The target was a bacteriophage protein from Marinococcus.

Target sequence: MPIYCKRLHKKADTDDGYRIFVEKEWPNEVEEVRADIHEWVDGVAPSKELQKALDEEPKKFDSFKEAYKAELEQDELKREELQRLKEIVRMQDKDVTLVFSSEDVKRNHAWVLKEILDQQPAHPKE

Starting minibinder: MKMTNKEKMELAKKLGKIVSKLRKKELRKMKGMSKKRIKRYESRAEKRAFVALMNMTVEELLKEARKIEGKKLN

This is the structural model for those sequences.
Amino acid sequence: MPIYCKRLHKKADTDDGYRIFVEKEWPNEVEEVRADIHEWVDGVAPSKELQKALDEEPKKFDSFKEAYKAELEQDELKREELQRLKEIVRMQDKDVTLVFSSEDVKRNHAWVLKEILDQQPAHPKE
Amino acid sequence: MKMTNKEKMELAKKLGKIVSKLRKKELRKMKGMSKKRIKRYESRAEKRAFVALMNMTVEELLKEARKIEGKKLN
Repeated sequence: MPIYCKRLHKKADTDDGYRIFVEKEWPNEVEEVRADIHEWVDGVAPSKELQKALDEEPKKFDSFKEAYKAELEQDELKREELQRLKEIVRMQDKDVTLVFSSEDVKRNHAWVLKEILDQQPAHPKE
Repeated sequence: MKMTNKEKMELAKKLGKIVSKLRKKELRKMKGMSKKRIKRYESRAEKRAFVALMNMTVEELLKEARKIEGKKLN
């Protein structure tokens, strides 16, 4: 079952399936767009320090990915929120879209989460 | 009926906090709920309510606000 990543500012589409917002805060800039978000898992978002480091040096995305995965494992609340995200995804019979707000559409934490989720066992219920 | 996005967000935040406090009250009645688990579920309820409220039109939001504030009084 494929997992997609899509900017919040981009129009929601029925093909997005179950839309999960994975940012810490709701951006002020999305004034006239209904986001059609089904779930908000804000606790998986990277720390402000790590996000700032990525924003300043996007070409160091591989280093960001390693550090972000470490945060997800070492921070108790992030661990539990990641587990909740995994459970939500496993319960879906349709596609899942991770919704993010960053301007860089590929070098962001949503794509790291997609990588993690793509590795979990997917056994659809009958 | 006119409301800026900032005003909508502030109302949705206020209502989400009311919803989360009502959920906290319910969770405190349940056995086996640590303070940490209650805080976690309270935060989840707040975010879920906020997202639902932000998906509404202004008219729908104002109608929902009356319902939520009515539950607070009980």

All structures and binding outcomes were computational predictions, with no experiment behind them.

Next to the starting design, the first parent, the R44S/K47R mutant was predicted to bind worse. In the parent, binder Arg44 formed a salt bridge with target Glu81, and binder Lys47 lay against target Trp40 and Asp42. Serine could not have kept that bridge, but the mutant had no reliably modelled complex, and neither mutation could be blamed individually.

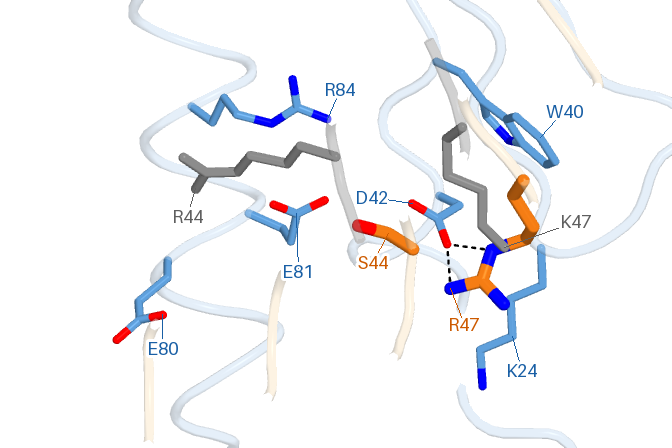
R44S and K47R near target Trp40, Asp42, Glu81 and Arg84, with old side chains gray, new ones orange and target residues blue. Each close-up shows one of several predicted models, with close polar atoms joined by dashes; a bond that most other predictions lack is treated as absent in the text.

After M9G and K47E, the binder was expected to hold the target far more loosely than the parent did. Its placement became uncertain. Glycine removed the side chain that had touched target Asn28, while glutamate brought a negative charge toward target Asp42, so lost packing and repulsion were both plausible causes.

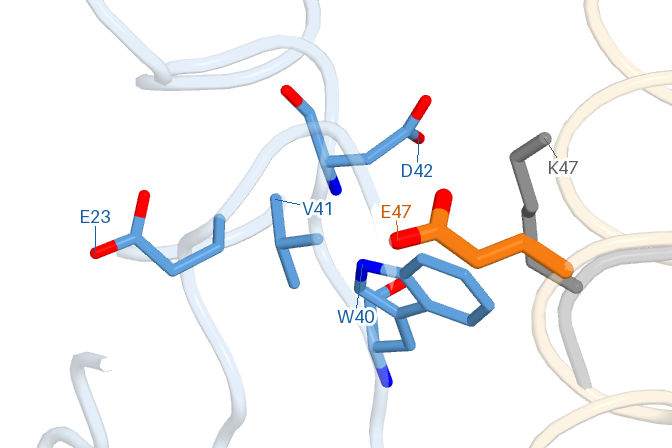
K47E overlaid on the parent's pose, beside target Trp40 and Asp42.

When E10K and K36R were introduced, predicted binding improved, and this mutant became the parent. Binder position 10 made no lasting contact either way. Binder Lys36 had paired with target Glu76, whereas Arg36 paired with Asp75 and leaned on Leu77. Binder Arg37 also gained a bridge to target Glu80. Arginine's longer reach may have suited this acidic patch, although E10K could have contributed.

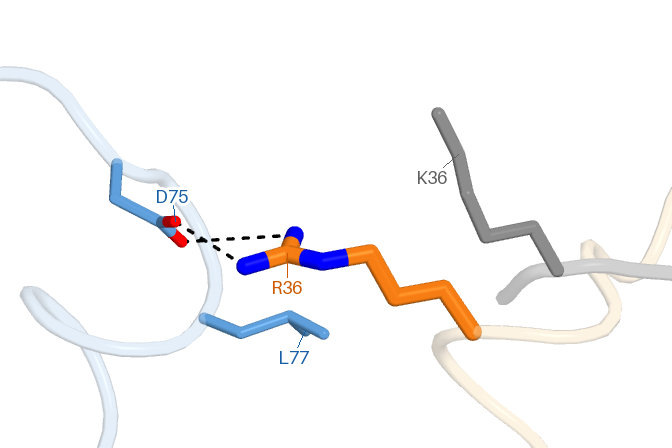
K36R near target Asp75 and Leu77, with the old binder overlaid on the new pose.

In the R48Q mutant, modelled recognition of the target was far better, and the mutation was carried forward. Binder Arg48 had no stable contact in the parent, though in the starting design it had paired with target Glu39 close to the positive Arg84. Glutamine only grazed those residues. Removing a charge near Arg84 may have helped, since such light contacts hardly explained so large a gain.

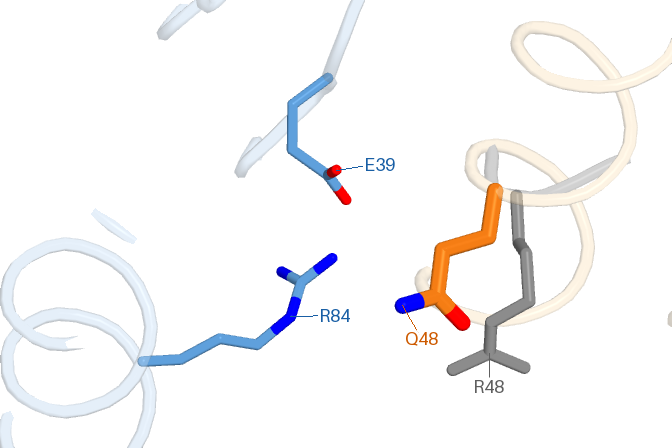
R48Q beside target Glu39 and Arg84.

R36K yielded a binder predicted to grip the target less firmly than the parent. The lysine kept neither the bridge to target Asp75 nor the packing against Leu77. The binder shifted, gaining contacts through its Gln48 and Val51 but losing the bridges from its Arg37 to target Glu76 and its Arg40 to target Asp42. Arginine apparently anchored this end of the second helix better in this parent.

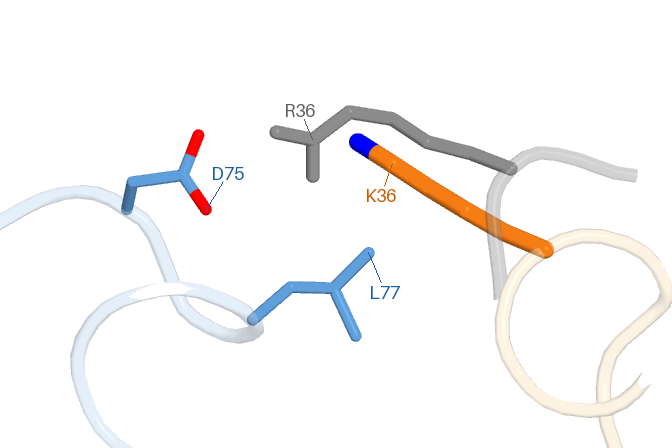
R36K beside target Asp75 and Leu77.

Compared with the parent, the R37K/K47R mutant bound worse in the prediction. Binder Arg37 had bridged to target Glu76 and Glu80 while resting on Leu77, and lysine held none of these. At binder position 47, arginine preserved the contacts with target Trp40 and Asp42. That pointed tentatively to position 37, although the binder also moved and its Arg36 lost target Asp75.

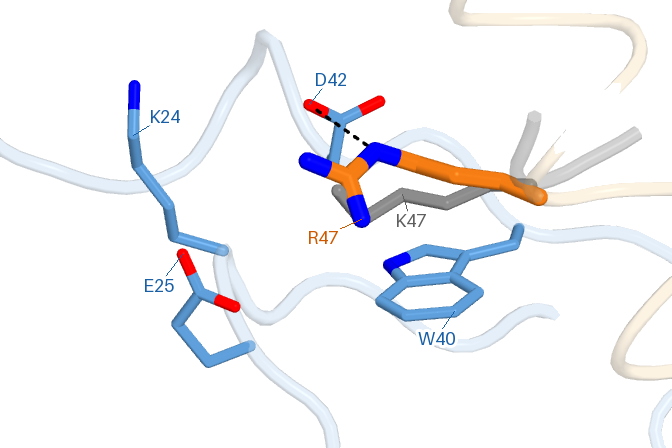
K47R among target Lys24, Glu25, Trp40 and Asp42.

After N5D and S20G, the binder was predicted to hold on more tightly, and both mutations passed into the new parent. In the binder's first helix, Asn5 had only brushed the target loop from Glu32 to Arg34, whereas Asp5 settled against Arg34 in a salt bridge. Binder position 20 had no persistent contact before or after. The new charge pair was the likelier cause, but it was not tested alone.

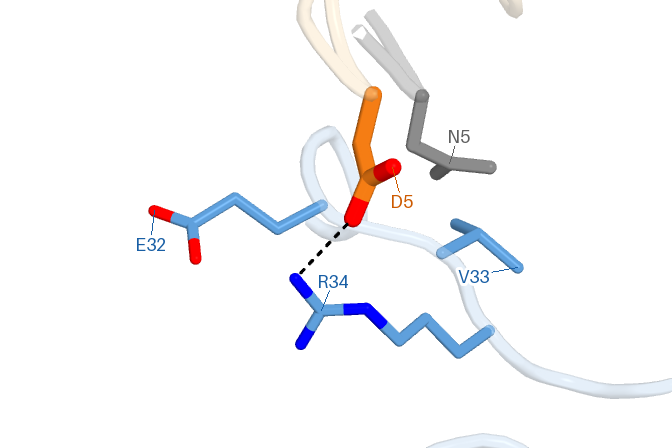
N5D beside target Glu32, Val33 and Arg34.

When K8I and R40A entered the parent, computed binding declined sharply. No dependable complex emerged. Binder Lys8 had lacked a regular partner, but binder Arg40 had bridged to target Asp42 and lain across Leu77 and Glu81. Alanine offered neither the charge nor the length for that role, which probably accounted for much of the loss.

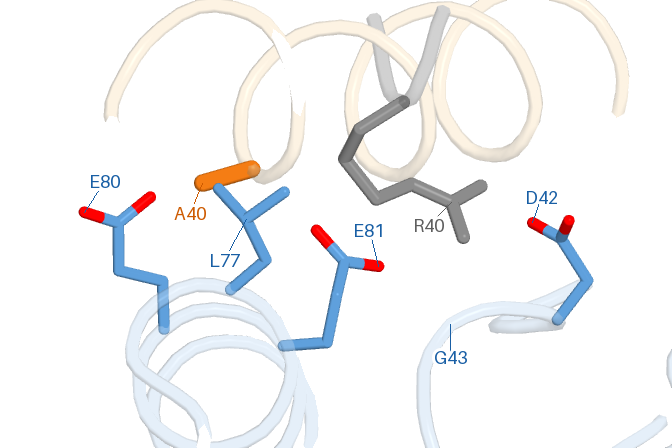
R40A overlaid on the parent's pose, near target Asp42, Leu77 and Glu81.

In the R37M/R44Q mutant, predicted recognition was poorer than in the parent. The binder's arginines had paired with target Glu76, Glu80 and Glu81. Methionine merely skimmed target Leu77, and glutamine made only faint contact with target Asp42, Glu81 and Arg84. New hydrogen bonds, from binder Tyr41 to target Glu80 and from binder Lys47 to the backbone of target Lys24, seemingly could not replace the salt bridges.

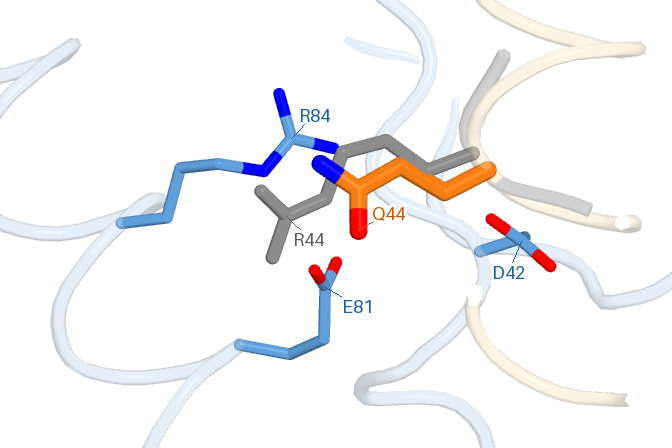
R44Q near target Asp42, Glu81 and Arg84.

R37M with F50L gave a binder expected to grip far less firmly than the parent. It could not be placed with confidence. Besides the charge at position 37, the binder lost the Phe50 ring that had nestled against target Trp26 and Trp40. Leucine may have filled that aromatic site poorly, though its effect was not isolated.

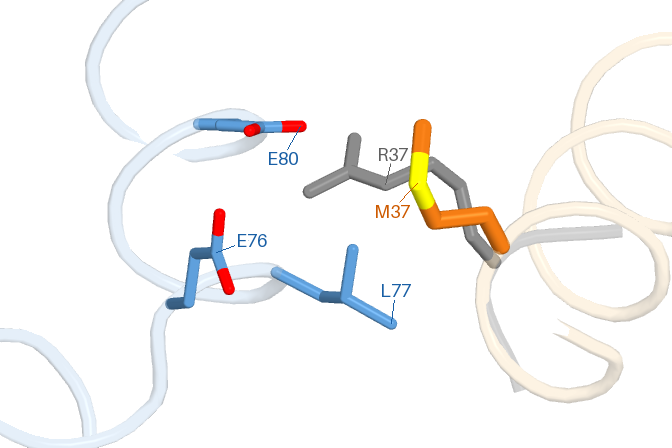
R37M overlaid on the parent's pose, beside target Glu76, Leu77 and Glu80.

Next to the parent, the D5N/N55M mutant was predicted to bind far worse. Its position was unresolved, but the mutations removed the charge that paired with target Arg34 and the amide that hydrogen-bonded to the backbone of target Ile37. Earlier parents had docked with Asn5, so suspicion fell mainly on binder Met55, whose side chain could not stand in for that amide.

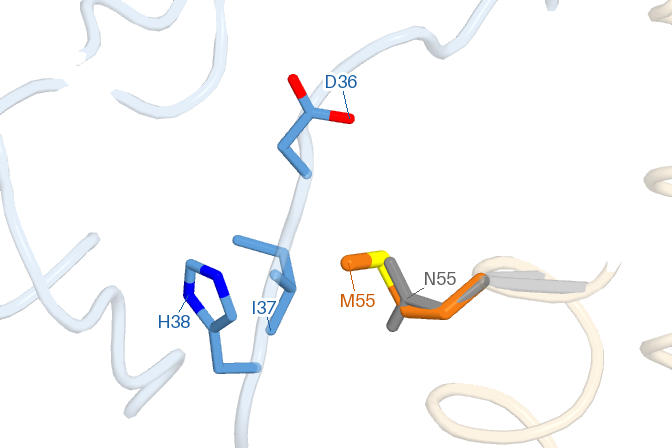
N55M overlaid on the parent's pose, near target Asp36, Ile37 and His38.

After V51E alone, the binder's predicted hold was far looser than the parent's. Binder Val51 had fitted against target Ile37, His38, Glu39 and Trp40. The mutant gave no trustworthy structure of the complex, but partly burying a carboxylate there, next to the acidic Glu39, was probably costly.

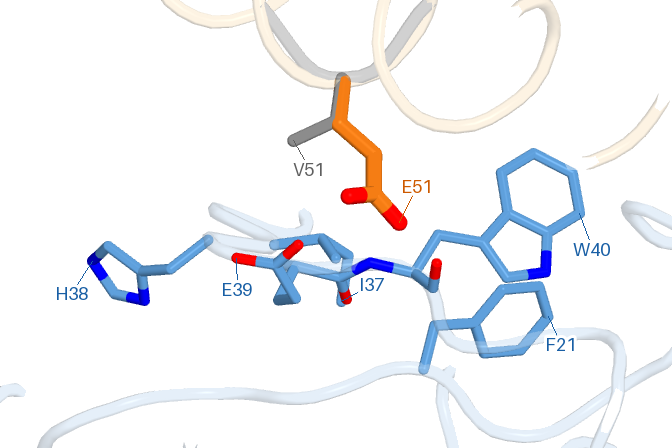
V51E overlaid on the parent's pose, against target Ile37, His38, Glu39 and Trp40.

When K13I and V51M were introduced, modelled binding fell steeply. Binder Lys13 had rested on target Trp26, a contact isoleucine did not keep. Binder Met51 still met target Ile37 and Trp40, but no longer His38 or Glu39. Binder Lys47 also lost its bridge to target Asp42, and binder Asn55 its hydrogen bond, suggesting that the longer methionine disturbed its neighbours.

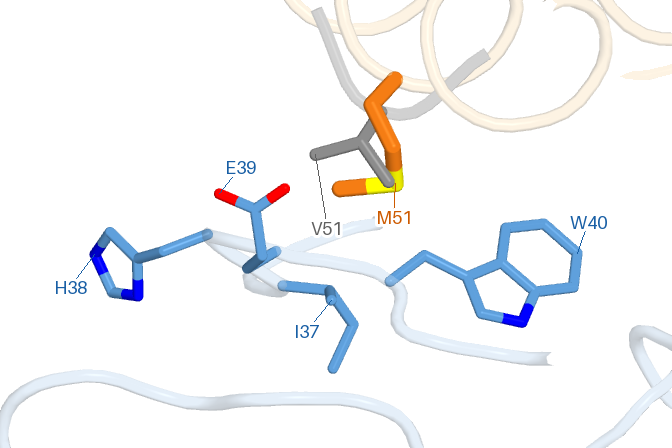
V51M against target Ile37, His38, Glu39 and Trp40.

In the M9E/F50W mutant, computed recognition was far poorer than in the parent. No binding mode could be assigned reliably. Binder Met9 had touched target Trp26 and Glu31, so glutamate risked repelling the latter. Tryptophan kept binder position 50 aromatic but may have been too bulky against target Trp26 and Trp40.

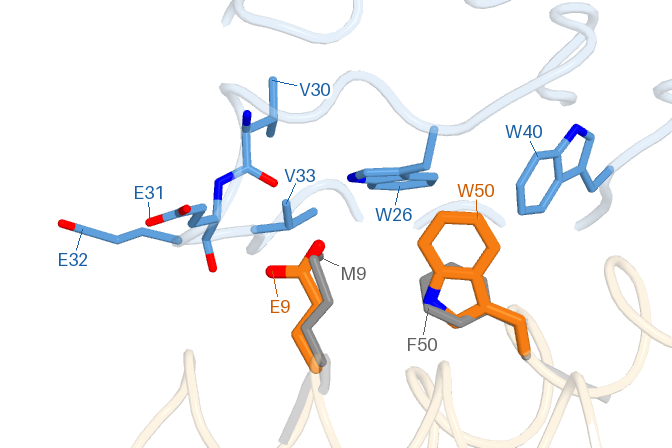
M9E and F50W overlaid on the parent's pose, near target Trp26, Glu31 and Trp40.

R37E with K47R produced a binder predicted to grip less firmly than the parent. Reversing the charge at binder position 37 abolished the bridges to target Glu76 and Glu80. Binder Arg47 kept the lysine's partners and added target Glu25 and the Lys24 backbone, while the binder's first helix lost contacts at Asp5, Lys6 and Met9. The losses apparently outweighed the local gains.

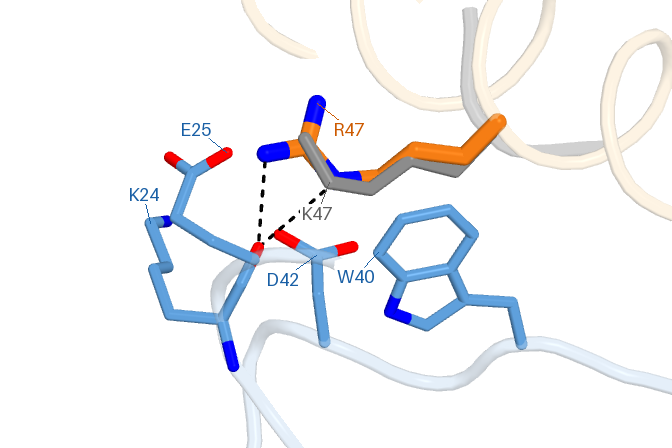
K47R near target Lys24, Glu25, Trp40 and Asp42.

Set beside the parent, the D5W/K47V mutant was expected to bind far worse. Tryptophan gave up the bridge to target Arg34, while the short valine lost target Asp42 and scarcely reached Trp40. The binder shifted, plausibly because each of these helices had lost a charged anchor.

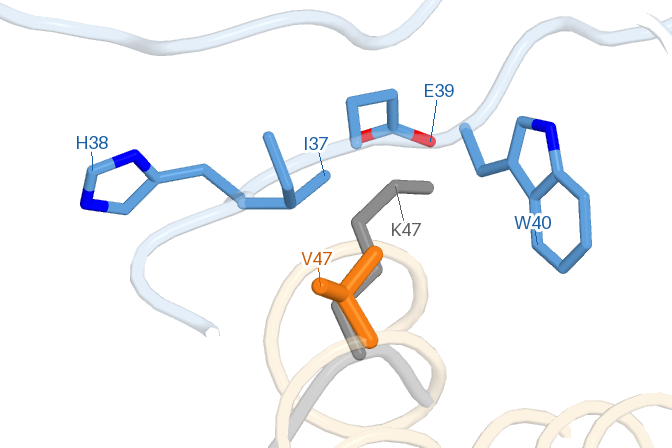
K47V near target Glu39 and Trp40, with the old binder overlaid on the new pose.

After R36K and Y41F, the binder was predicted to hold on about as tightly as the parent, which was retained. Binder Tyr41 had only grazed target Glu80, and phenylalanine made no lasting contact. This time binder Lys36 preserved the bridge to target Asp75 and the packing against Leu77, so the cost of R36K seemed to depend on the rest of the sequence.

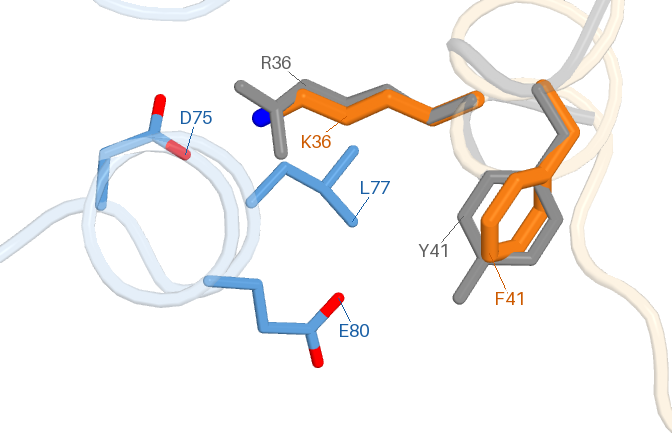
R36K and Y41F near target Asp75, Leu77 and Glu80.

The best design of the series carried N5D, E10K, S20G, K36R and R48Q. Its interface was modelled with confidence, and its predicted binding was far better than the starting design's.

Final sequence: MKMTDKEKMKLAKKLGKIVGKLRKKELRKMKGMSKRRIKRYESRAEKQAFVALMNMTVEELLKEARKIEGKKLN

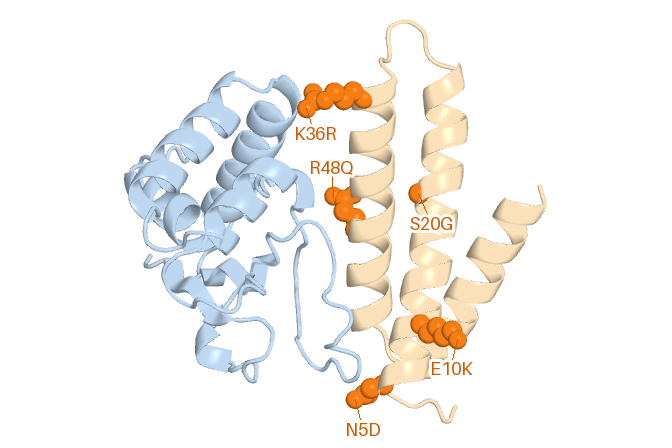
The final complex, with the target pale blue, the binder pale orange and side chains that differ from the start as orange spheres.

Overall, the predictions favored a binder with a closely fitted hydrophobic patch and well-placed charges. On the second helix, that meant Phe50 against target Trp26 and Trp40, a compact Val51 against target Ile37 through Trp40, and a polar Asn55 bonded to the backbone of target Ile37. The target's acidic surface called for long, positive binder side chains: Arg36 for Asp75, Arg37 for Glu76 and Glu80, Arg40 and Lys47 for Asp42, and Arg44 for Glu81. Lysine could serve at binder position 36 in one context, and at position 48, near target Arg84, neutral glutamine was strongly preferred to arginine. On the first helix, the favored binder offered Asp5 to target Arg34, Lys6 to target Glu31, and Met9 and Lys13 to target Trp26.

The clearest thing to avoid was a negative charge at binder position 51. With less certainty, because the mutations came in pairs, the predictions also disfavored acidic residues at binder positions 9, 37 and 47, stripping out the charged anchors, resizing Phe50 or Val51, and replacing the amide of Asn55.